# Nanobody mutations at the surface of a BEN domain-containing protein

The surface covered by this nanobody (VHH) is a patch of helices and adjoining loops on a BEN domain-containing protein from *Champsocephalus*. All structures here are predicted, and each reported effect rests on a computed assessment of the interface rather than on measurement.

Target sequence, possibly a single domain: MCNGQTITSLEASVSHLAAGEKDLLEVVKILALKVFSTDELRTHSLTGKKTCKVTPGDPRPALDQARFQQLEQQVRKKCGVSHSTFMGKVQNLQKAMRKKSASE

Starting binder: QVQLQESGGGLVQAGGSLRLSCAASGSISSIYVMGWYRQAPGKQRELVAVIQGDVTLYADSVKGRFTISRDNAKNTVYLQMDSLRPEDTAVYYCNANPPSSPDNEYWGQGTQVTVSS

The predicted pose of the binder on its target:
């Protein structure tokens, strides 16, 4: 009943951009900002996952995983990229946003 | 319930400037994604600029010429358009959505910007 509306709205937000990797960064930025607040993006980890060799750290809470999967599905559908390429772009977006909050 | 009202469009010579305003009625917080899209005749609506909190994003075609800003006290988003070109001619639309619910988006009725050569 409501599933198609959410996906269609996200697709519409980037429909003017090129498919494939040409506009990947713009697609990621637009969709991440439409799905998550800037506070969530700055303060949360992408999945909360640790590697098997994870050293002690300051684990951030994970982003809502249902919304994160929606974000990933839309970016990968639009841009045709791997999970690892998608993850790298979102991680870089998070780094840029954390730097920006420190300057403000 | 959010209603968006654009203003500031008009006719301007190439190289000139315009400032668009989008006043929001209702409850809008700094976490809303707000922005400007434009649509020229026969083309797809395209993103121009987006603001959420202190984060901004611009289409490559307008970087360095357009500046989006937000006055939360007035519930208003602005688009300062400098160094205007004829290809900037379009209807400009204001858009808003809360981040957790992008299908709950709001659009203004649009304001015409015409840049003469």
């Amino acid at each position: 009943m409501c599933n198609g509306q959410t996906i269609t709205s996200l697709e519409a937000s980037v429909s003017h951009l090129a498919a494939g990797e040409k506009d990947l960064l713009e697609v990621v930025k637009i969709l991440a900002l439409k799905v998550f607040s800037t506070d969530e993006l700055r303060t949360h980890s992408l999945t909360g996952k640790k590697t098997c060799k994870v050293t002690p750290g300051d684990p951030r809470p994970a982003l809502d995983q249902a919304r994160f999967q929606q974000l990933e599905q839309q970016v990968r559908k639009k841009c045709g990229v791997s999970h690892s390429t998608f993850m790298g772009k979102v991680q870089n977006l998070q780094k840029a946003m954390r730097k920006k909050s420190a300057s403000e | 319930q959010v209603q968006l009202q654009e203003s500031g469009g008009g006719l301007v010579q190439a190289g000139g400037s315009l400032r668009l305003s989008c006043a929001a009625s209702g409850s809008i917080s700094s976490i809303y994604v707000m922005g400007w899209y434009r649509q020229a005749p026969g083309k797809q609506r395209e993103l121009v600029a987006v603001i959420q909190g202190d984060v901004t994003l611009y289409a490559d075609s307008v970087k360095g010429r357009f500046t989006i800003s937000r006055d939360n006290a007035k519930n208003t988003v602005y688009l300062q358009m400098d160094s205007l070109r004829p290809e900037d001619t379009a209807v400009y639309y204001c858009n808003a959505n809360p981040p957790s619910s992008p299908d709950n988006e709001y659009w203004g009725q649009g304001t015409q910007v015409t840049v003469s050569s």

Numbering is sequential along each chain, not by an antibody scheme. Initially, the binder's CDR2 lies along target Lys29 to Arg42, its CDR3 reaches target Lys34 and the N-terminal region, and its framework meets target His16. Each trial mutates the incumbent, the best design so far, which stays in place unless bettered.

## Trial 1

Q52W+V55E is predicted to diminish binding sharply. In the incumbent's CDR2, Gln52 hydrogen-bonds to the backbone of target Leu33, Phe36 and Thr38, while Val55 rests against target Leu33, Thr38 and Met97. The variant cannot be placed reliably. Tryptophan may be too bulky for the polar site, and glutamate may suit the largely nonpolar one poorly.

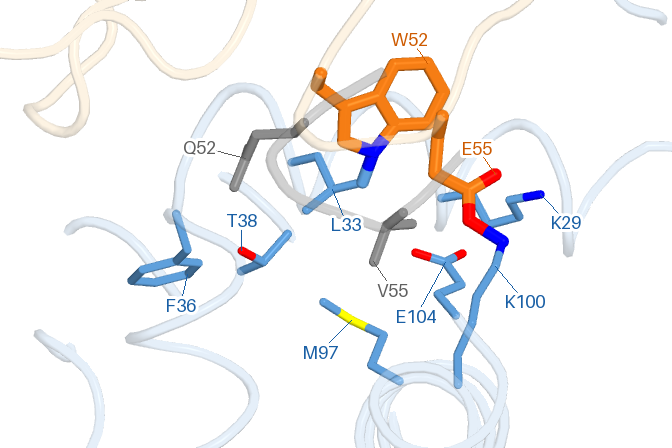
Q52W+V55E near target Leu33, Phe36, Thr38 and Met97, with old side chains gray, new ones orange and target residues blue. Each close-up shows one of several predicted models, with close polar atoms joined by dashes; some don't hold up in repeat predictions, and the text doesn't count them.

## Trial 2

With N97D+P99G, predicted affinity falls steeply. The binder's Asn97, in CDR3, hydrogen-bonds to both the backbone and side chain of target Lys34, and Pro99 lies against target Phe36 and Ser37. No dependable pose emerges. Aspartate might complement lysine, but its side chain cannot donate a hydrogen bond to a backbone carbonyl.

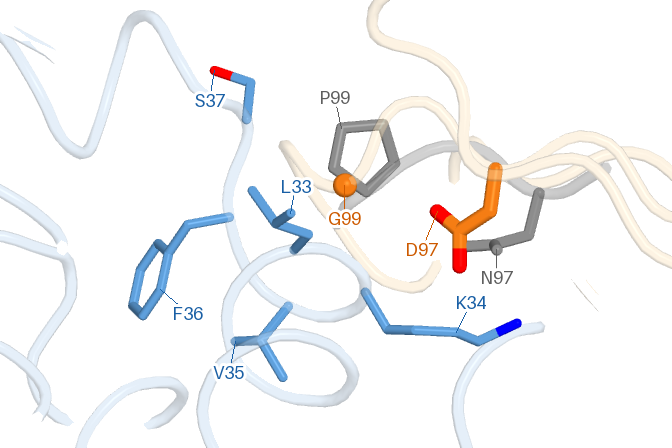
N97D+P99G beside target Lys34, Phe36 and Ser37.

## Trial 3

S100D+E105Y is expected to give a much weaker binder, with an uncertain pose. Both original CDR3 residues are peripheral: Ser100 grazes target Val35 and Arg67, and Glu105 grazes target Ser9 and Lys34. Such faint contacts do not explain the loss.

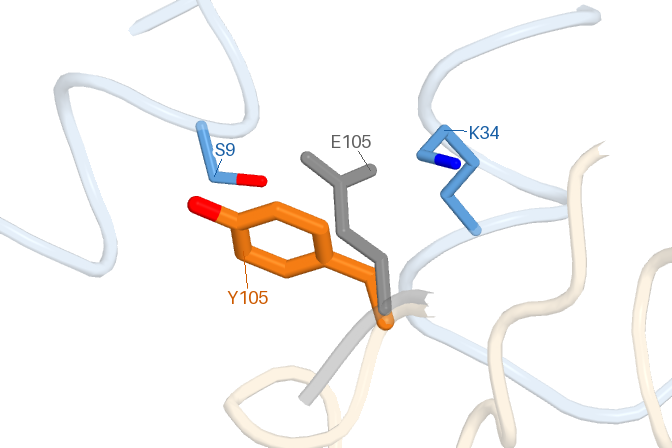
E105Y, overlaid on the incumbent's pose, near target Ser9 and Lys34.

## Trial 4

N97Q+S100D is predicted to be harmful. The binder's Gln97 retains the asparagine's hydrogen bonds to target Lys34 and adds packing there, while Asp100 settles against target Arg67. These contacts do not account for the decline, although the retained amide may be why a pose survives.

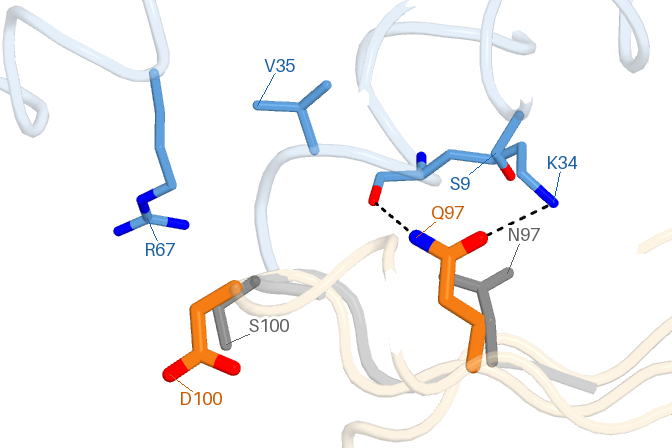
N97Q+S100D with target Lys34, Val35 and Arg67.

## Trial 5

Predicted affinity drops markedly with A59V+P102S. The binder's Ala59, in CDR2, only brushes target Glu26, whereas Pro102 in CDR3 packs against target Leu10 and makes a backbone hydrogen bond to target Ser9. The variant's placement is unresolved, and neither mutation can be singled out.

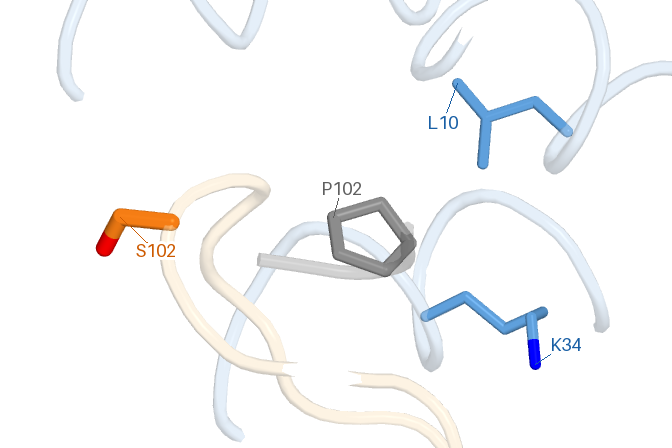
P102S, superposed on the incumbent's pose, near target Leu10 and Lys34.

## Trial 6

L57Q+N97D is expected to make a far weaker binder, with no trustworthy pose. In CDR2, Leu57 covers target Ile30 and Lys29, a contact that probably suits hydrocarbon better than an amide. The binder also loses Asn97 again, so leucine's contribution is not isolated.

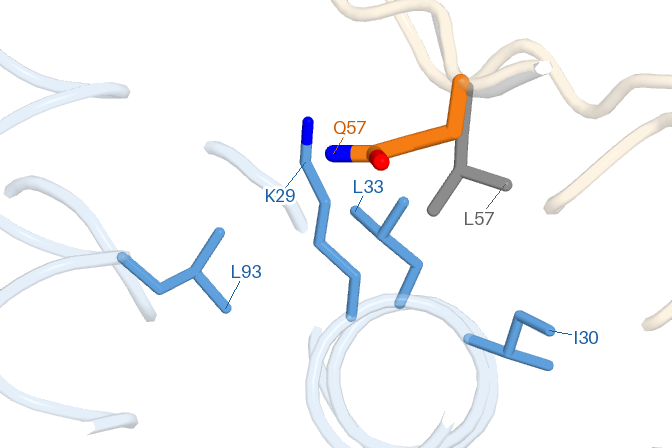
L57Q, overlaid on the incumbent's pose, beside target Lys29, Ile30 and Leu33.

## Trial 7

V50S+N97W is predicted to be very harmful. The binder's Val50, in CDR2, has no persistent target contact, while Asn97 engages target Lys34. The variant finds no convincing pose, plausibly because a large indole cannot reproduce the small amide's hydrogen-bond geometry.

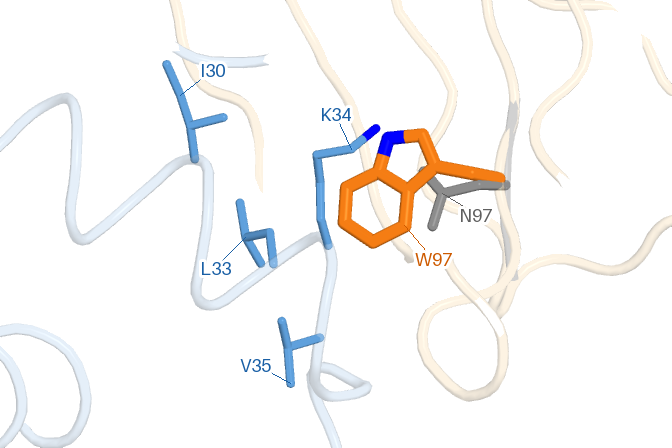
N97W, superposed on the incumbent's pose, near target Leu33, Lys34 and Val35.

## Trial 8

V55L+N95L is predicted to diminish binding, and the pose becomes uncertain. Leucine keeps binder position 55 hydrophobic but may overfill the space beside target Leu33, Thr38 and Met97. The other mutation removes a polar CDR3 side chain that just reaches target Lys34.

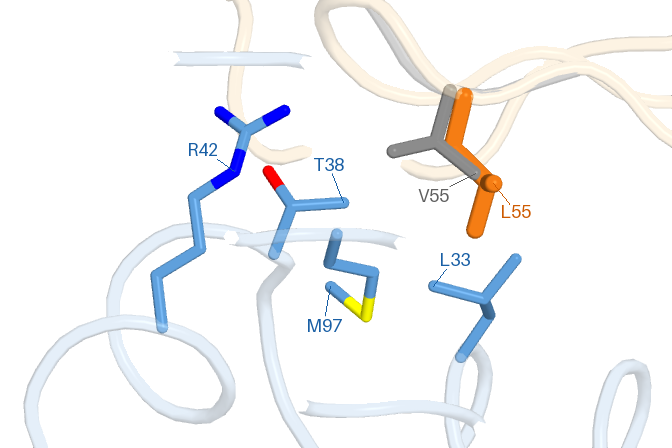
V55L among target Leu33, Thr38, Arg42 and Met97.

## Trial 9

Under P99N+P102N, predicted affinity falls. The binder shifts: Asn99 lacks the proline's packing against target Phe36 and Ser37, and Asn102 trades target Ser9 and Leu10 for a faint approach to target Asn3 and Gly4. Framework Tyr37 gains a hydrogen bond to target Lys34, but apparently cannot compensate, as binder Val33 also stops packing on that lysine and Leu47 loses its bond to target His16.

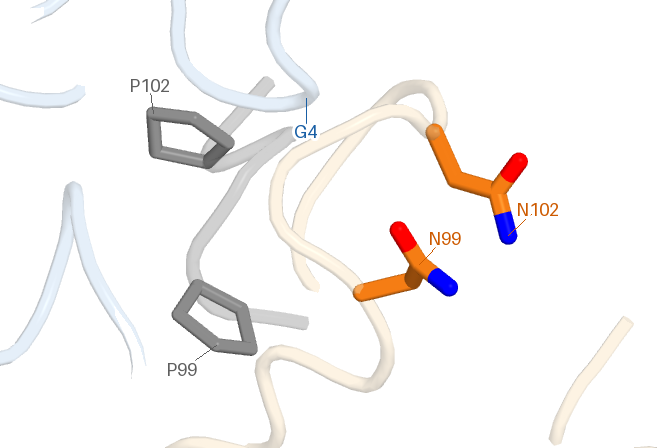
P99N+P102N near target Gly4, with the old binder laid onto the new pose.

## Trial 10

D54L+P102F is predicted to be harmless, though no improvement. The binder's CDR2 loses the salt bridge from Asp54 to target Arg42, while Phe102 packs against target Leu10, Lys34 and Val35. The pose moves, bringing framework Tyr37 onto target Ala12 and Ser13 and costing contacts at binder Leu47, Gln52 and Val55. Gains and losses may cancel.

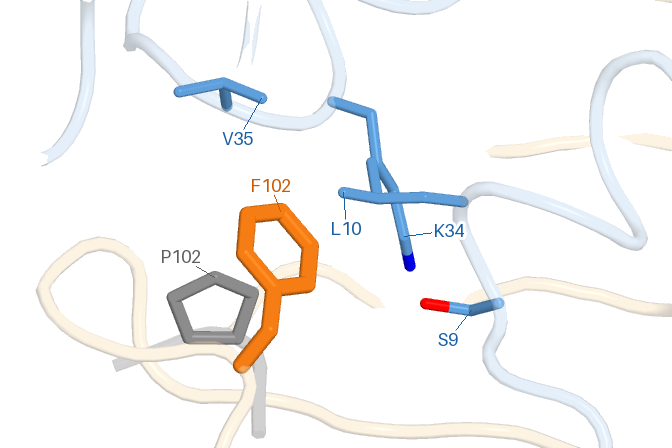
P102F with target Leu10, Lys34 and Val35, the old binder superposed on the new pose.

## Trial 11

T56Y+P99Y leaves predicted affinity about level. Binder position 56, in CDR2, makes no lasting contact before or after. Tyr99 packs against target Val35 instead of Phe36 and Ser37, and binder Pro102 loses its hydrogen bond to target Ser9. The ring seems to provide an adequate substitute contact.

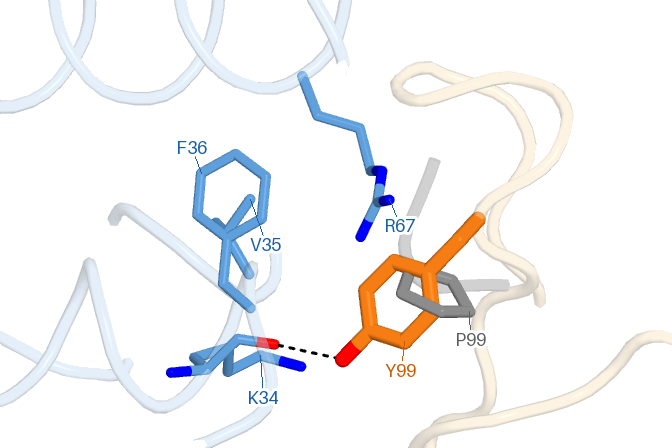
P99Y near target Val35 and Phe36, with the old binder laid onto the new pose.

## Trial 12

N97K+S100R is expected to yield a far weaker binder. No reliable pose is found, but the original residues sit beside target Lys34 and Arg67, respectively. Repulsion between positive charges could therefore compound the loss of the binder's Asn97 hydrogen bonds.

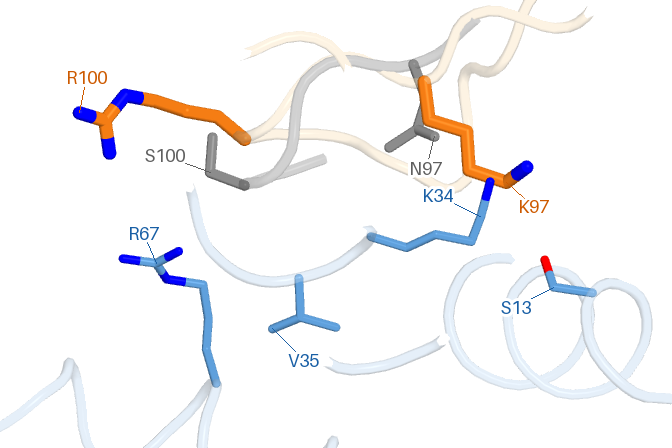
N97K+S100R, overlaid on the incumbent's pose, near target Lys34, Val35 and Arg67.

## Trial 13

P98E+P99Y is predicted to leave binding essentially unchanged. In CDR3, Glu98 gives up the proline's glancing contact with target Lys34, while Tyr99 packs against target Ser37 and Glu40 and hydrogen-bonds to the latter. Binder Tyr32 and Tyr37 gain hydrogen bonds to target Lys34 as Val33 leaves it, apparently an even exchange.

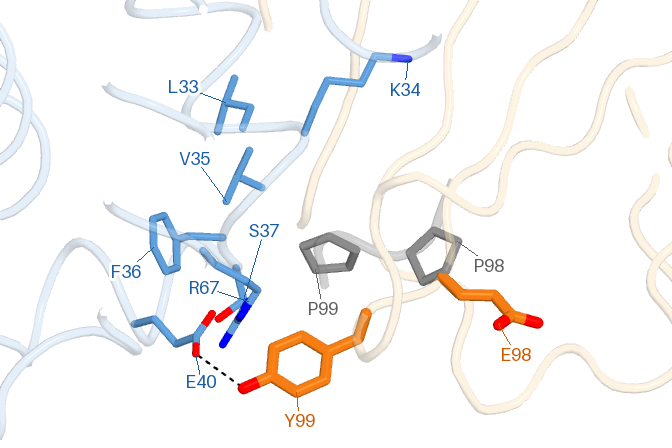
P98E+P99Y with target Lys34, Ser37 and Glu40.

## Trial 14

Predicted affinity declines with N97A+P99N, and the pose is doubtful. Alanine at binder position 97 has no side-chain group to hydrogen-bond with target Lys34, and asparagine may replace the proline's packing against target Phe36 and Ser37 poorly.

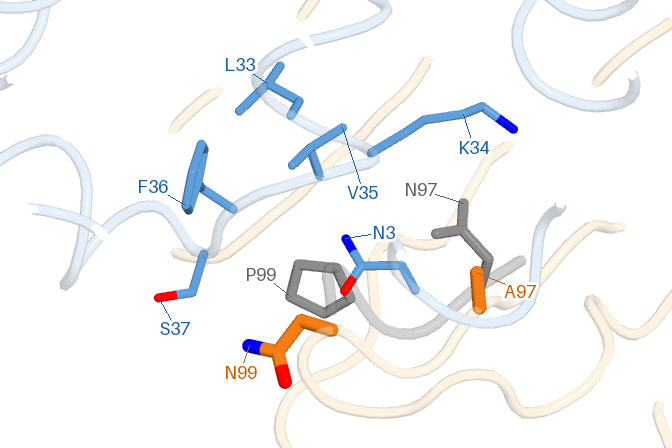
N97A+P99N beside target Lys34, Phe36 and Ser37.

## Trial 15

Q52N+D103N is predicted to boost binding and becomes the incumbent. The shorter Asn52 still hydrogen-bonds to the backbone of target Leu33 and Phe36, while CDR3 position 103 exchanges target Thr6 for a hydrogen bond to target Gln70. The binder shifts, setting Tyr37 against target Ala12 and Ser13 and losing its salt bridge to target Arg42 and backbone bonds to target His16 and Ser9. The new seating may underlie the gain, which neither mutation can claim alone.

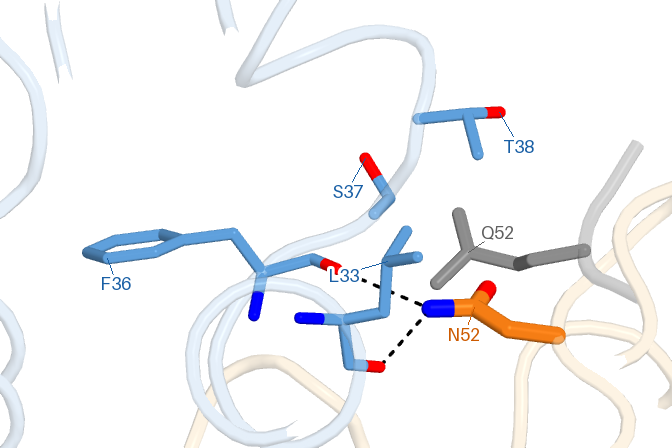
Q52N with target Leu33, Phe36, Ser37 and Thr38.

## Trial 16

V50E+P99I is predicted to be strongly harmful. In this incumbent, Val50 packs against target Lys34, and Pro99 lies on target Phe36 with a backbone hydrogen bond to target Arg67. Both replacements make only marginal contact. Binder Tyr32 gains backbone hydrogen bonds to target Lys34 and Val35, but framework Arg45 and Leu47 lose their packing on target Ile7 and His16. Nonpolar contact seems to serve position 50 better than an opposite charge.

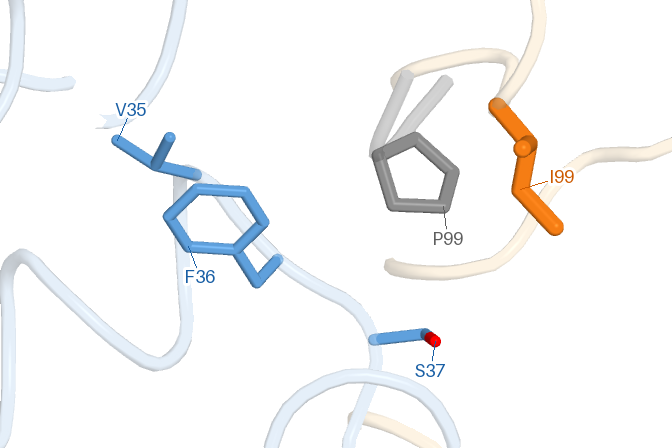
P99I near target Val35, Phe36 and Ser37.

## Trial 17

With S100L+P102G, predicted affinity rises, and the variant takes over as incumbent. Binder Leu100 merely skims target Arg67, as serine did, and Gly102 gives up the proline's packing there for a slight contact with target Gln5. The pose shifts, letting binder Asn52 pack against target Ser37 and Thr38 and bond to the latter's backbone, while Arg45 leaves target Ile7. The benefit is probably indirect, perhaps through reshaping of CDR3.

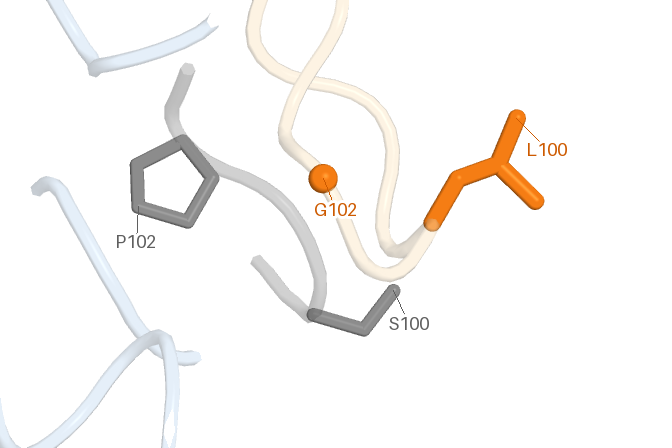
S100L+P102G, with the old binder laid onto the new pose and no target residue close enough to draw.

## Trial 18

I31S+N103L is expected to be a stronger binder and is carried forward. Where Asn103 only grazed target Gln5 and Arg67, Leu103 nestles among target Gln5, Ile7, Ala66, Arg67 and Gln70. Binder Gly102 gains a backbone hydrogen bond to target Arg67, and Val50 packs against target Lys34. Ser31, in CDR1, just reaches target Ser37, where isoleucine had no steady contact. Leucine's nonpolar packing is the likelier cause, though it is not tested alone.

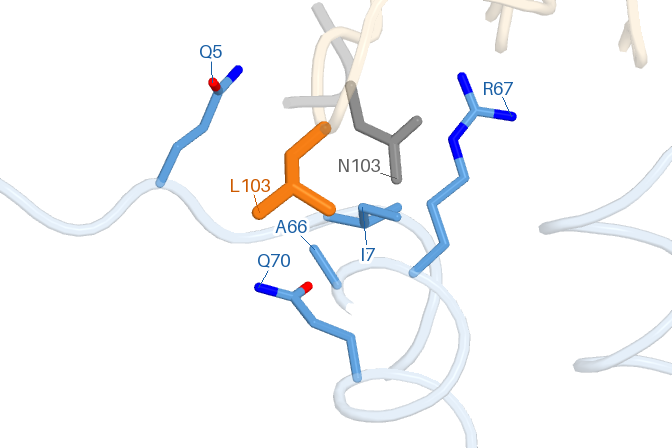
N103L among target Gln5, Ile7, Ala66, Arg67 and Gln70.

## Trial 19

L57K+P99I is predicted to diminish binding severely, leaving no credible pose. The incumbent's Leu57 covers target Lys29, Ile30 and Leu33, so lysine would bring charge to a hydrophobic patch beside another lysine. Binder Pro99 now has no stable target contact, but may still shape CDR3.

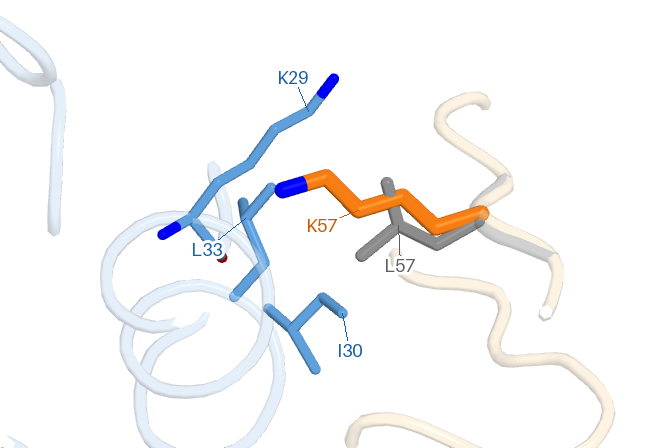
L57K, overlaid on the incumbent's pose, beside target Lys29, Ile30 and Leu33.

## The resulting design and the target's preferences

The best design comes from trial 18 and carries I31S+Q52N+S100L+P102G+D103L relative to the start. It is expected to be a much stronger binder, although its modelled interface is only moderately confident.

Final binder: QVQLQESGGGLVQAGGSLRLSCAASGSISSSYVMGWYRQAPGKQRELVAVINGDVTLYADSVKGRFTISRDNAKNTVYLQMDSLRPEDTAVYYCNANPPLSGLNEYWGQGTQVTVSS

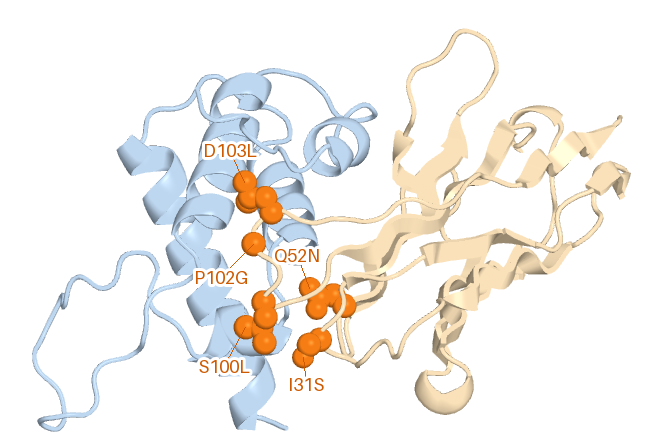
The final complex, with the target pale blue, the binder pale orange and side chains that differ from the start as orange spheres.

The predictions favor a binder built around target Leu33 to Thr38, with small amides facing the backbone. Binder Asn52 bonds to target Leu33, Phe36 and Thr38, and Asn97 to target Lys34, a residue also met by binder Val33, Tyr37, Val50 and Asn95. Every variant that replaces Asn97 fares worse, though each carries another mutation.

Nonpolar side chains of modest size are favored around this polar center: binder Val55 against target Thr38, Leu57 over target Lys29, Ile30 and Leu33, and Leu103 between target Ile7 and the helix bearing Arg67. Binder Tyr37, Arg45, Leu47, Glu105 and Trp107 extend the modelled interface along target Ile7 to His16. Glycine at binder position 102 is compatible with backbone bonding to target Arg67, and the salt bridge to target Arg42 appears dispensable.

With the caution that all mutations come in pairs, the predictions argue against charge at binder positions 50, 55 and 100, polar replacements for Leu57, and tryptophan at 52 or 97. At position 99 they favor keeping proline, tolerate tyrosine in the starting design, and disfavor glycine, asparagine and isoleucine.